Design review of a nanobody against a Raoultibacter Hpt domain-containing protein

The target is an Hpt domain-containing protein from Raoultibacter: MLDETQIDDLIAHGVDYRGGVERFGGNAAMFEKFIFRYLDDDHYELLVQAIEAGDAEEGFRVAHTLKGVVGNLSFASYFELLEPLTEALRAGDIDAARPLMPSVAKAHEDVTAALERTRS

The starting nanobody, numbered sequentially along its chain, is: QVQLVESGGGLVQAGGSLRLSCAASRSDFIFAIMGWYRQAPGKQRELVADITLLGDTDYADSVKGRFTIARDNAKNTAYLQMNSLKPEDTAVYYCNADAFSRAGLNLWGQGTQVTVSS

All structures and binding effects described here come from computation, and none has been measured.

The first variant, D50G/L54F, underperforms the starting design in silico by a wide margin. Both positions lie in the binder's CDR2, where D50 hydrogen-bonds to target H64 and L54 rests against target R23, F24 and N72. Glycine removes a polar side chain and phenylalanine adds a rigid ring. Either could be responsible, since the variant cannot be placed reliably on the target. The starting design remains the current lead.

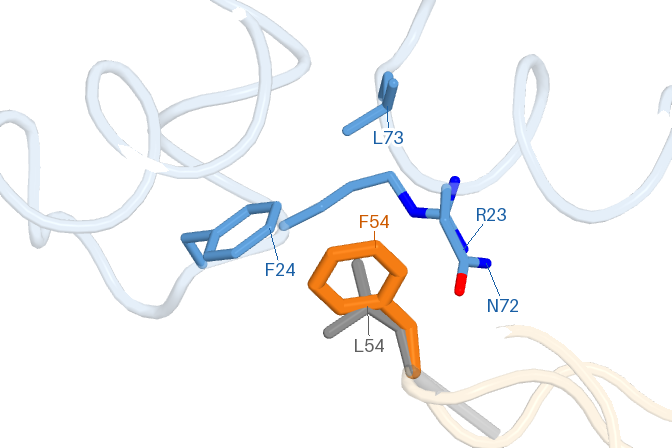
L54F is laid onto the earlier design's pose near target R23, F24 and N72, with the old side chain gray, the new one orange and target residues blue. These views use one predicted model apiece and draw its polar contacts as dashes; the description keeps to bonds found in a majority of the models.

With I33S/F100Y/R102G, computed binding drops sharply. In the current lead, I33 of CDR1 touches target T65, F100 of CDR3 lies against target V69 and L73, and R102 only grazes target D42. The variant has no dependable bound structure. Adding hydroxyls at two nonpolar contacts may be costly, though glycine could also unsettle CDR3.

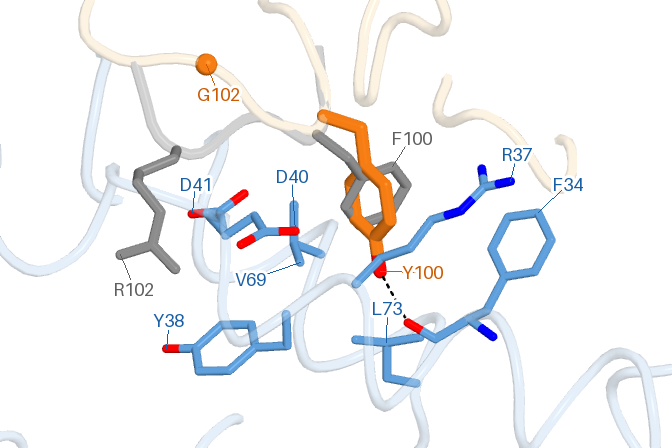
F100Y and R102G are shown with target residues including F34, D40, V69 and L73.

L53Y, in CDR2, outperforms the current lead in silico. Like leucine, the tyrosine sits against target F34 and hydrogen-bonds through its backbone to target N72. Elsewhere, binder N106 loses its hydrogen bond to target R61. These contacts do not explain the gain, although an aromatic ring may be a better partner for the target's phenylalanine. L53Y is carried forward in the new lead.

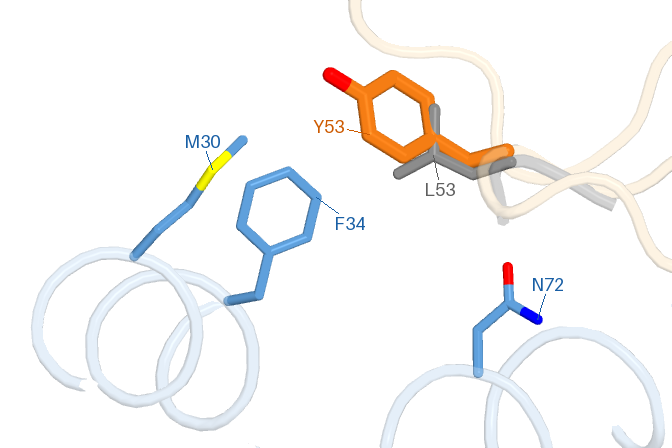
L53Y is shown with target M30, F34 and N72.

The modelled interaction gets much weaker with I33T/L54M/D56L. Binder I33 makes only marginal contact in the current lead, but L54 fits against target R23, F24 and N72, and binder D56 forms a salt bridge with that arginine and a hydrogen bond to that asparagine. Leucine can make neither polar bond, which makes D56L a plausible cause, but the variant's placement is uncertain and the substitutions cannot be separated.

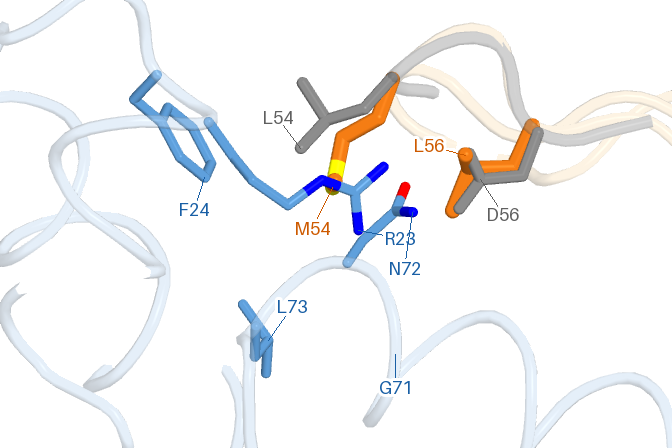
L54M and D56L are overlaid on the earlier design's pose beside target R23, F24 and N72.

Y53N/F100V/N106R sends computed binding far down. The binder's Y53 and F100 both lean on target F34, with F100 also covering target V69 and L73, while N106 in CDR3 scarcely reaches target R61. No convincing complex emerges. Removing both rings probably strips away nonpolar contact, and the new arginine may also be repelled by the target's.

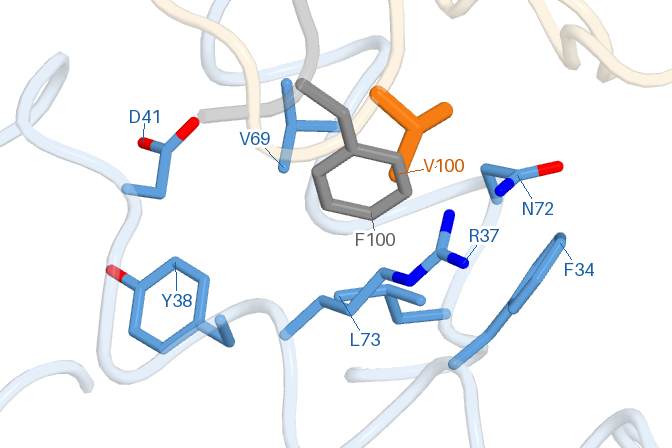
F100V is shown among target residues including F34, V69 and L73.

T52S/D58T also underperforms heavily in silico. In the current lead's CDR2, T52 lies over target G68 and hydrogen-bonds to target N72, and D58 rests on target H64. Serine keeps a hydroxyl but gives up a methyl group that may fill the space above the glycine, while threonine at 58 removes a charge near target R90. Without a trustworthy structure, neither loss can be singled out.

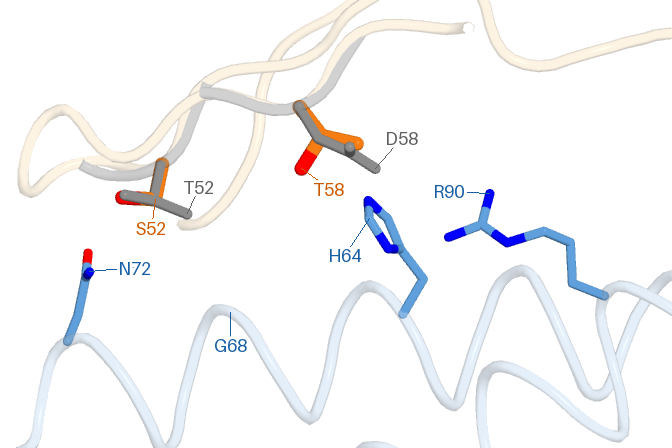
T52S and D58T are laid onto the earlier design's pose with target H64, G68, N72 and R90.

For Y53Q/R102K, the modelled interaction is far weaker. Binder R102 only brushes target D40 and D42, and lysine preserves its charge. Suspicion therefore falls more on glutamine, which takes the binder's ring away from target F34. That is an inference from the old contacts, as the new ones cannot be assigned.

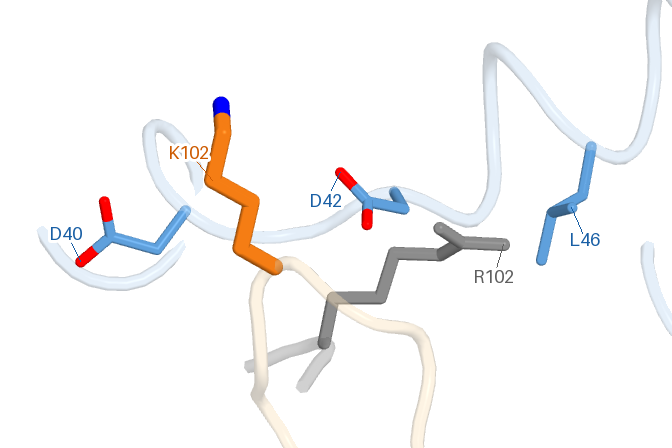
R102K is shown with target D40, D42 and L46.

Computed binding falls steeply with T52G/L54F/N106H. Glycine deletes the binder side chain that meets target G68 and N72, phenylalanine enlarges the one beside target R23 and F24, and histidine replaces an asparagine that hardly engages the target. The variant's position on the target is unresolved. L54F has now appeared in two large predicted losses, but each time alongside other substitutions.

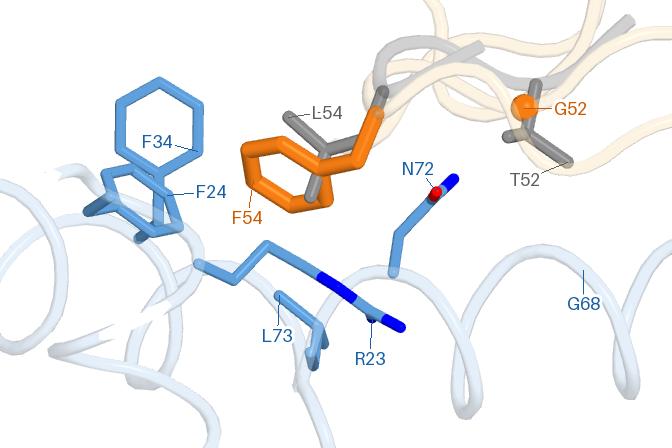
T52G and L54F are shown with target residues including R23, F24, G68 and N72.

Y53R/F100Y/R102E greatly underperforms the current lead in silico. Arginine puts a charge where binder Y53 meets target F34, tyrosine adds a hydroxyl near target V69 and L73, and glutamate brings an acid toward target D40 and D42. Each is a plausible mismatch, and there is no reliable complex to show which matters most.

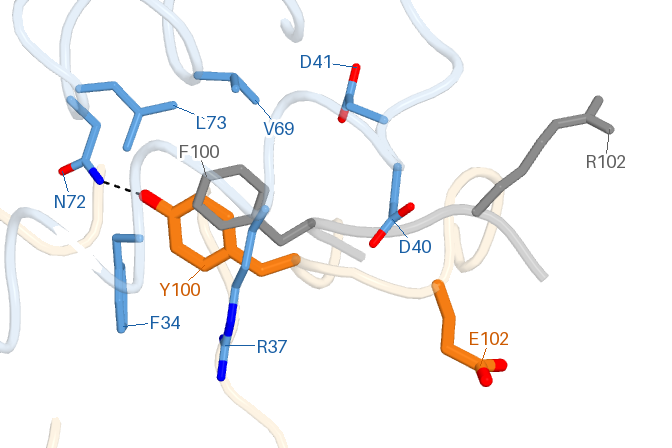
F100Y and R102E are shown with target residues including F34, D40, V69 and L73.

D56E makes the modelled interaction much weaker. The binder's aspartate links target R23 and N72 through a salt bridge and a hydrogen bond. Glutamate has the same charge and just one more methylene, yet the variant no longer settles into a credible binding position. This suggests that the site depends on where the carboxylate sits as well as on its charge.

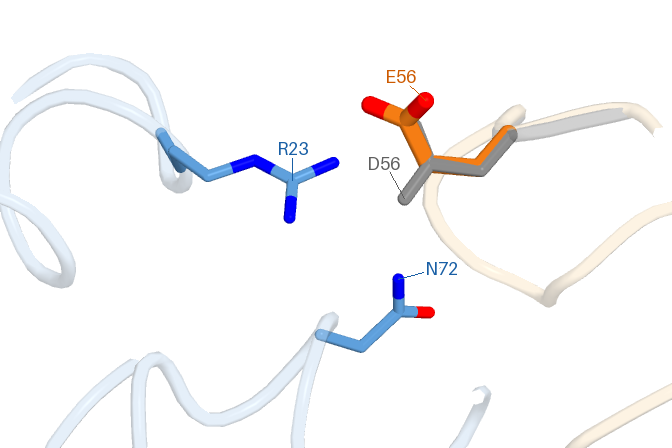
D56E is overlaid on the earlier design's pose next to target R23 and N72.

With D50Q/N106E, computed binding goes down a long way. Binder D50 both touches and hydrogen-bonds to target H64, and glutamine is longer and uncharged. An acid at binder position 106 could in principle pair with nearby target R61, but the bound geometry is too uncertain to tell, and any benefit fails to rescue the pair.

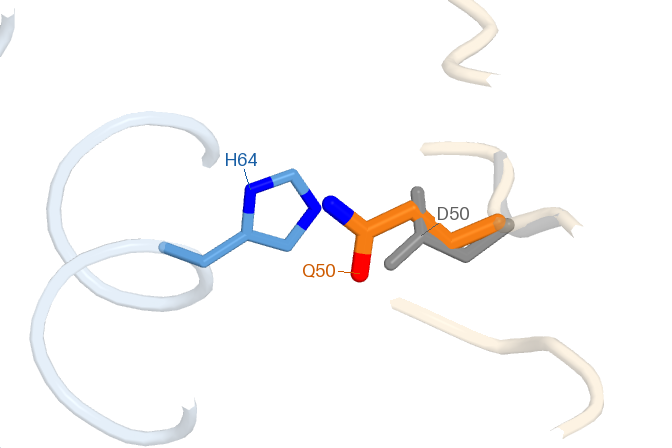
D50Q is laid onto the earlier design's pose beside target H64.

D50E/N106R likewise underperforms badly in silico. This time binder position 50 keeps its charge while growing longer, and position 106 turns positive near target R61. The complex is again poorly defined. Together with the preceding variant, this hints at limited room beside target H64, although both also alter binder N106.

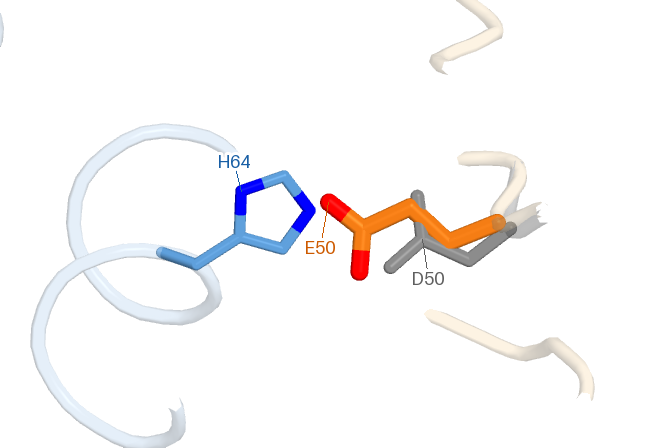
D50E is overlaid on the earlier design's pose beside target H64.

T52P weakens the modelled interaction severely. Proline lacks the hydroxyl that lets the binder's threonine hydrogen-bond to target N72, and it constrains the backbone where CDR2 passes over target G68. Either effect could explain why no clear binding mode is found.

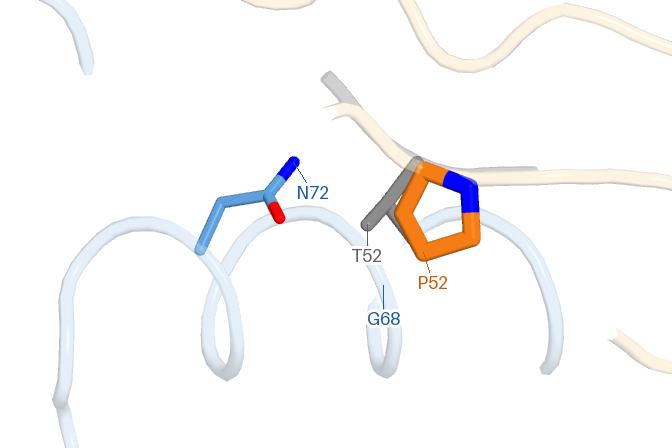
T52P is shown with target G68 and N72.

I30L/Y53W/L54I brings a large fall in computed binding. In the current lead, I30 of CDR1 joins Y53 against target F34, while L54 meets target R23, F24 and N72. All three replacements remain largely hydrophobic but change branching or bulk. Shape therefore seems to matter on this surface, though the variant's contacts are unknown and no single substitution can be blamed.

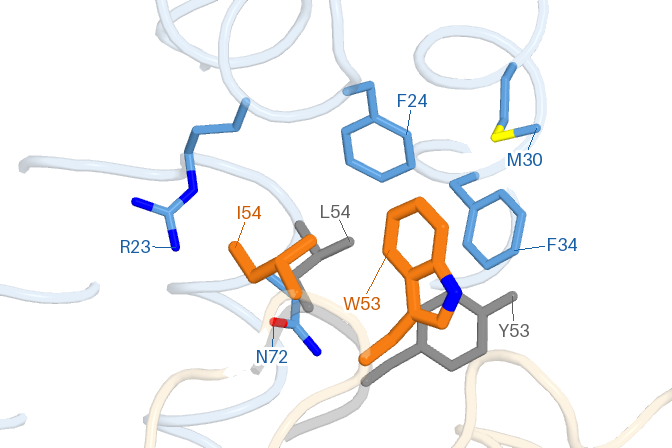
Y53W and L54I are shown with target R23, F24, M30, F34 and N72.

D98E, in CDR3, underperforms by a large margin in silico. Binder D98 forms a salt bridge with target R61, hydrogen-bonds to target H43 and nestles against target H43 and T65. The glutamate variant cannot be positioned with any certainty. As at binder position 56, a longer acid probably cannot satisfy the same closely spaced partners.

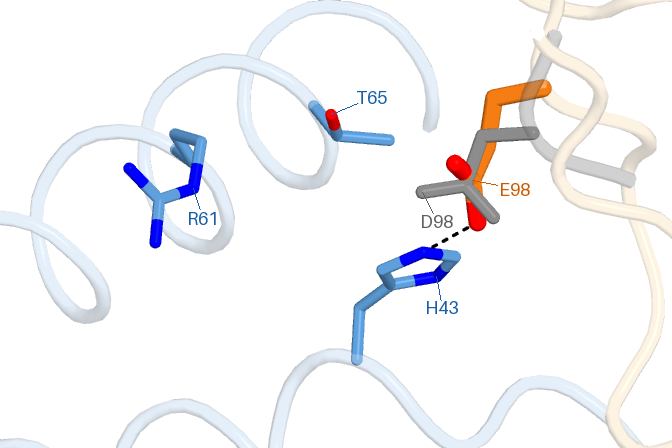
D98E is shown with target H43, R61 and T65.

With A99G/S101G/N106H, all in CDR3, computed binding goes up sharply. Binder position 99 stays at the fringe of target D41 and H43. Where S101 only skimmed target R37 and D40, G101 makes a backbone hydrogen bond to target D41. Binder H106 trades the asparagine's faint contact with target R61 for a hydrogen bond to target D42 and close contact with target D42, H43 and L46. The binder's framework W108 also regains contact with target R61.

The glycines may let the loop settle closer, while histidine offers both a polar group and a flat ring. Credit belongs to the set, since none is tested alone and N106H was also part of an earlier loss. All three substitutions enter the current lead.

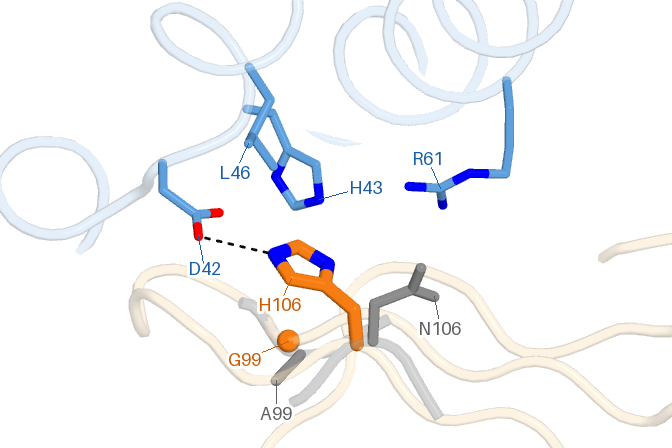
A99G and N106H are shown with target D42, H43, L46 and R61.

I33V/D50S makes the modelled interaction stronger. Valine keeps CDR1 in contact with target T65, and serine preserves the CDR2 hydrogen bond to target H64. Binder D58 shifts from resting against that histidine to hydrogen-bonding with it. Position 50 thus appears not to need a charge. A short polar side chain would fit all the results there, including the losing variants with glycine, glutamine and glutamate, although valine's share of this gain is unknown. Both substitutions are kept.

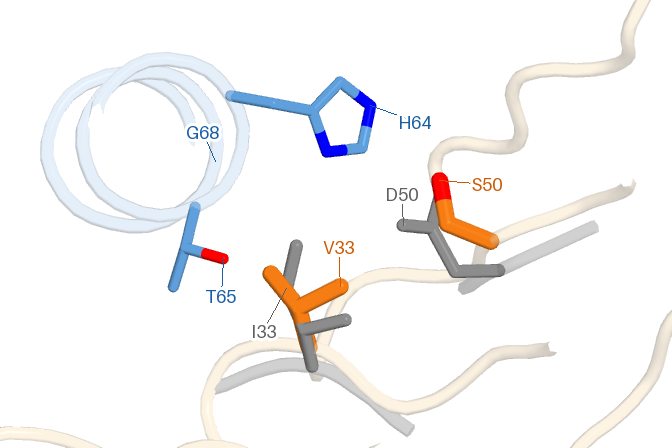
I33V and D50S are shown with target H64, T65 and G68.

L54P sends computed binding steeply down. The binder's leucine contacts target R23, F24 and N72, and its backbone hydrogen-bonds to that asparagine. Proline has less reach and no backbone NH, so it may disrupt both kinds of contact, though there is no dependable structure to confirm this. The current lead stands.

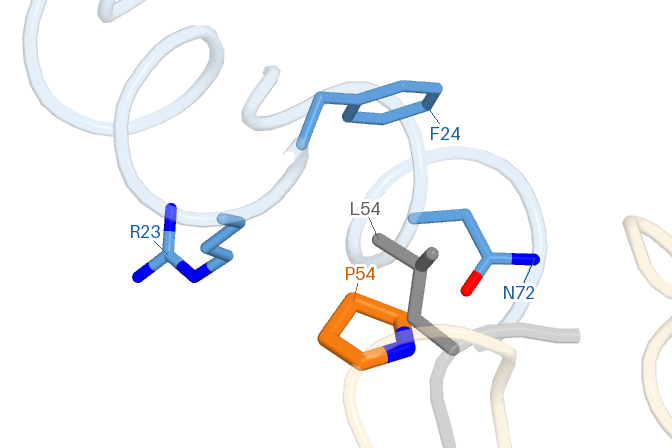
L54P is shown with target R23, F24 and N72.

The best design overall carries I33V/D50S/L53Y/A99G/S101G/N106H. It far outperforms the starting nanobody in silico, and its interface is predicted with confidence.

Its sequence is: QVQLVESGGGLVQAGGSLRLSCAASRSDFIFAVMGWYRQAPGKQRELVASITYLGDTDYADSVKGRFTIARDNAKNTAYLQMNSLKPEDTAVYYCNADGFGRAGLHLWGQGTQVTVSS

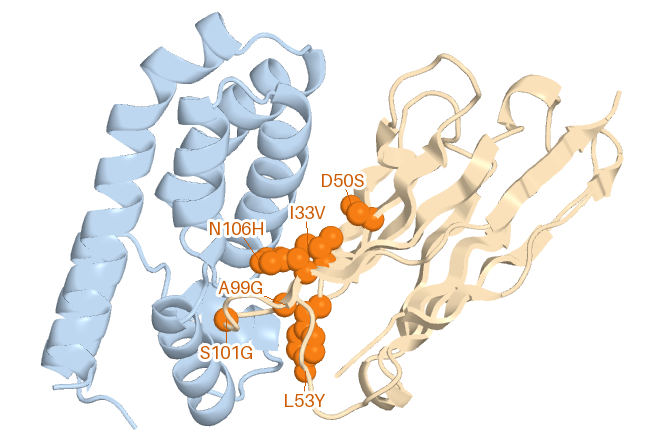
The whole final complex is shown with the target pale blue, the binder pale orange and the side chains that differ from the start as orange spheres.

Against this target, the predictions favor a binder that surrounds target F34 with I30, Y53 and F100, the last also covering target V69 and L73. Tyrosine at 53 is the only gain traced to a single substitution. Around target R23, F24 and N72, they favor keeping CDR2's T52, L54 and D56, which supply a small hydroxyl side chain, an aliphatic one and a short acid. A second short acid, binder D98, suits target R61 and T65. Target H64 is well served by serine at binder position 50 together with D58, which also pairs with target R90, while binder V33 covers target T65.

In CDR3, the favored combination is G99, G101 and H106, with backbone hydrogen bonds along target D40 to D42 and the histidine against target H43 and L46. The binder's framework adds R45 against target E57, L47 against target F60 and H64, and Y37 and W108 against target R61, though no variant tests these positions.

The clearest things to avoid in the binder are lengthening D56 or D98 and placing proline at 52 or 54, since each alone causes a large predicted loss. With less certainty, because the evidence comes from combined substitutions, the predictions also disfavor glycine or longer side chains at 50, nonaromatic polar residues or tryptophan at 53, and the other replacements tried for T52, L54 and F100.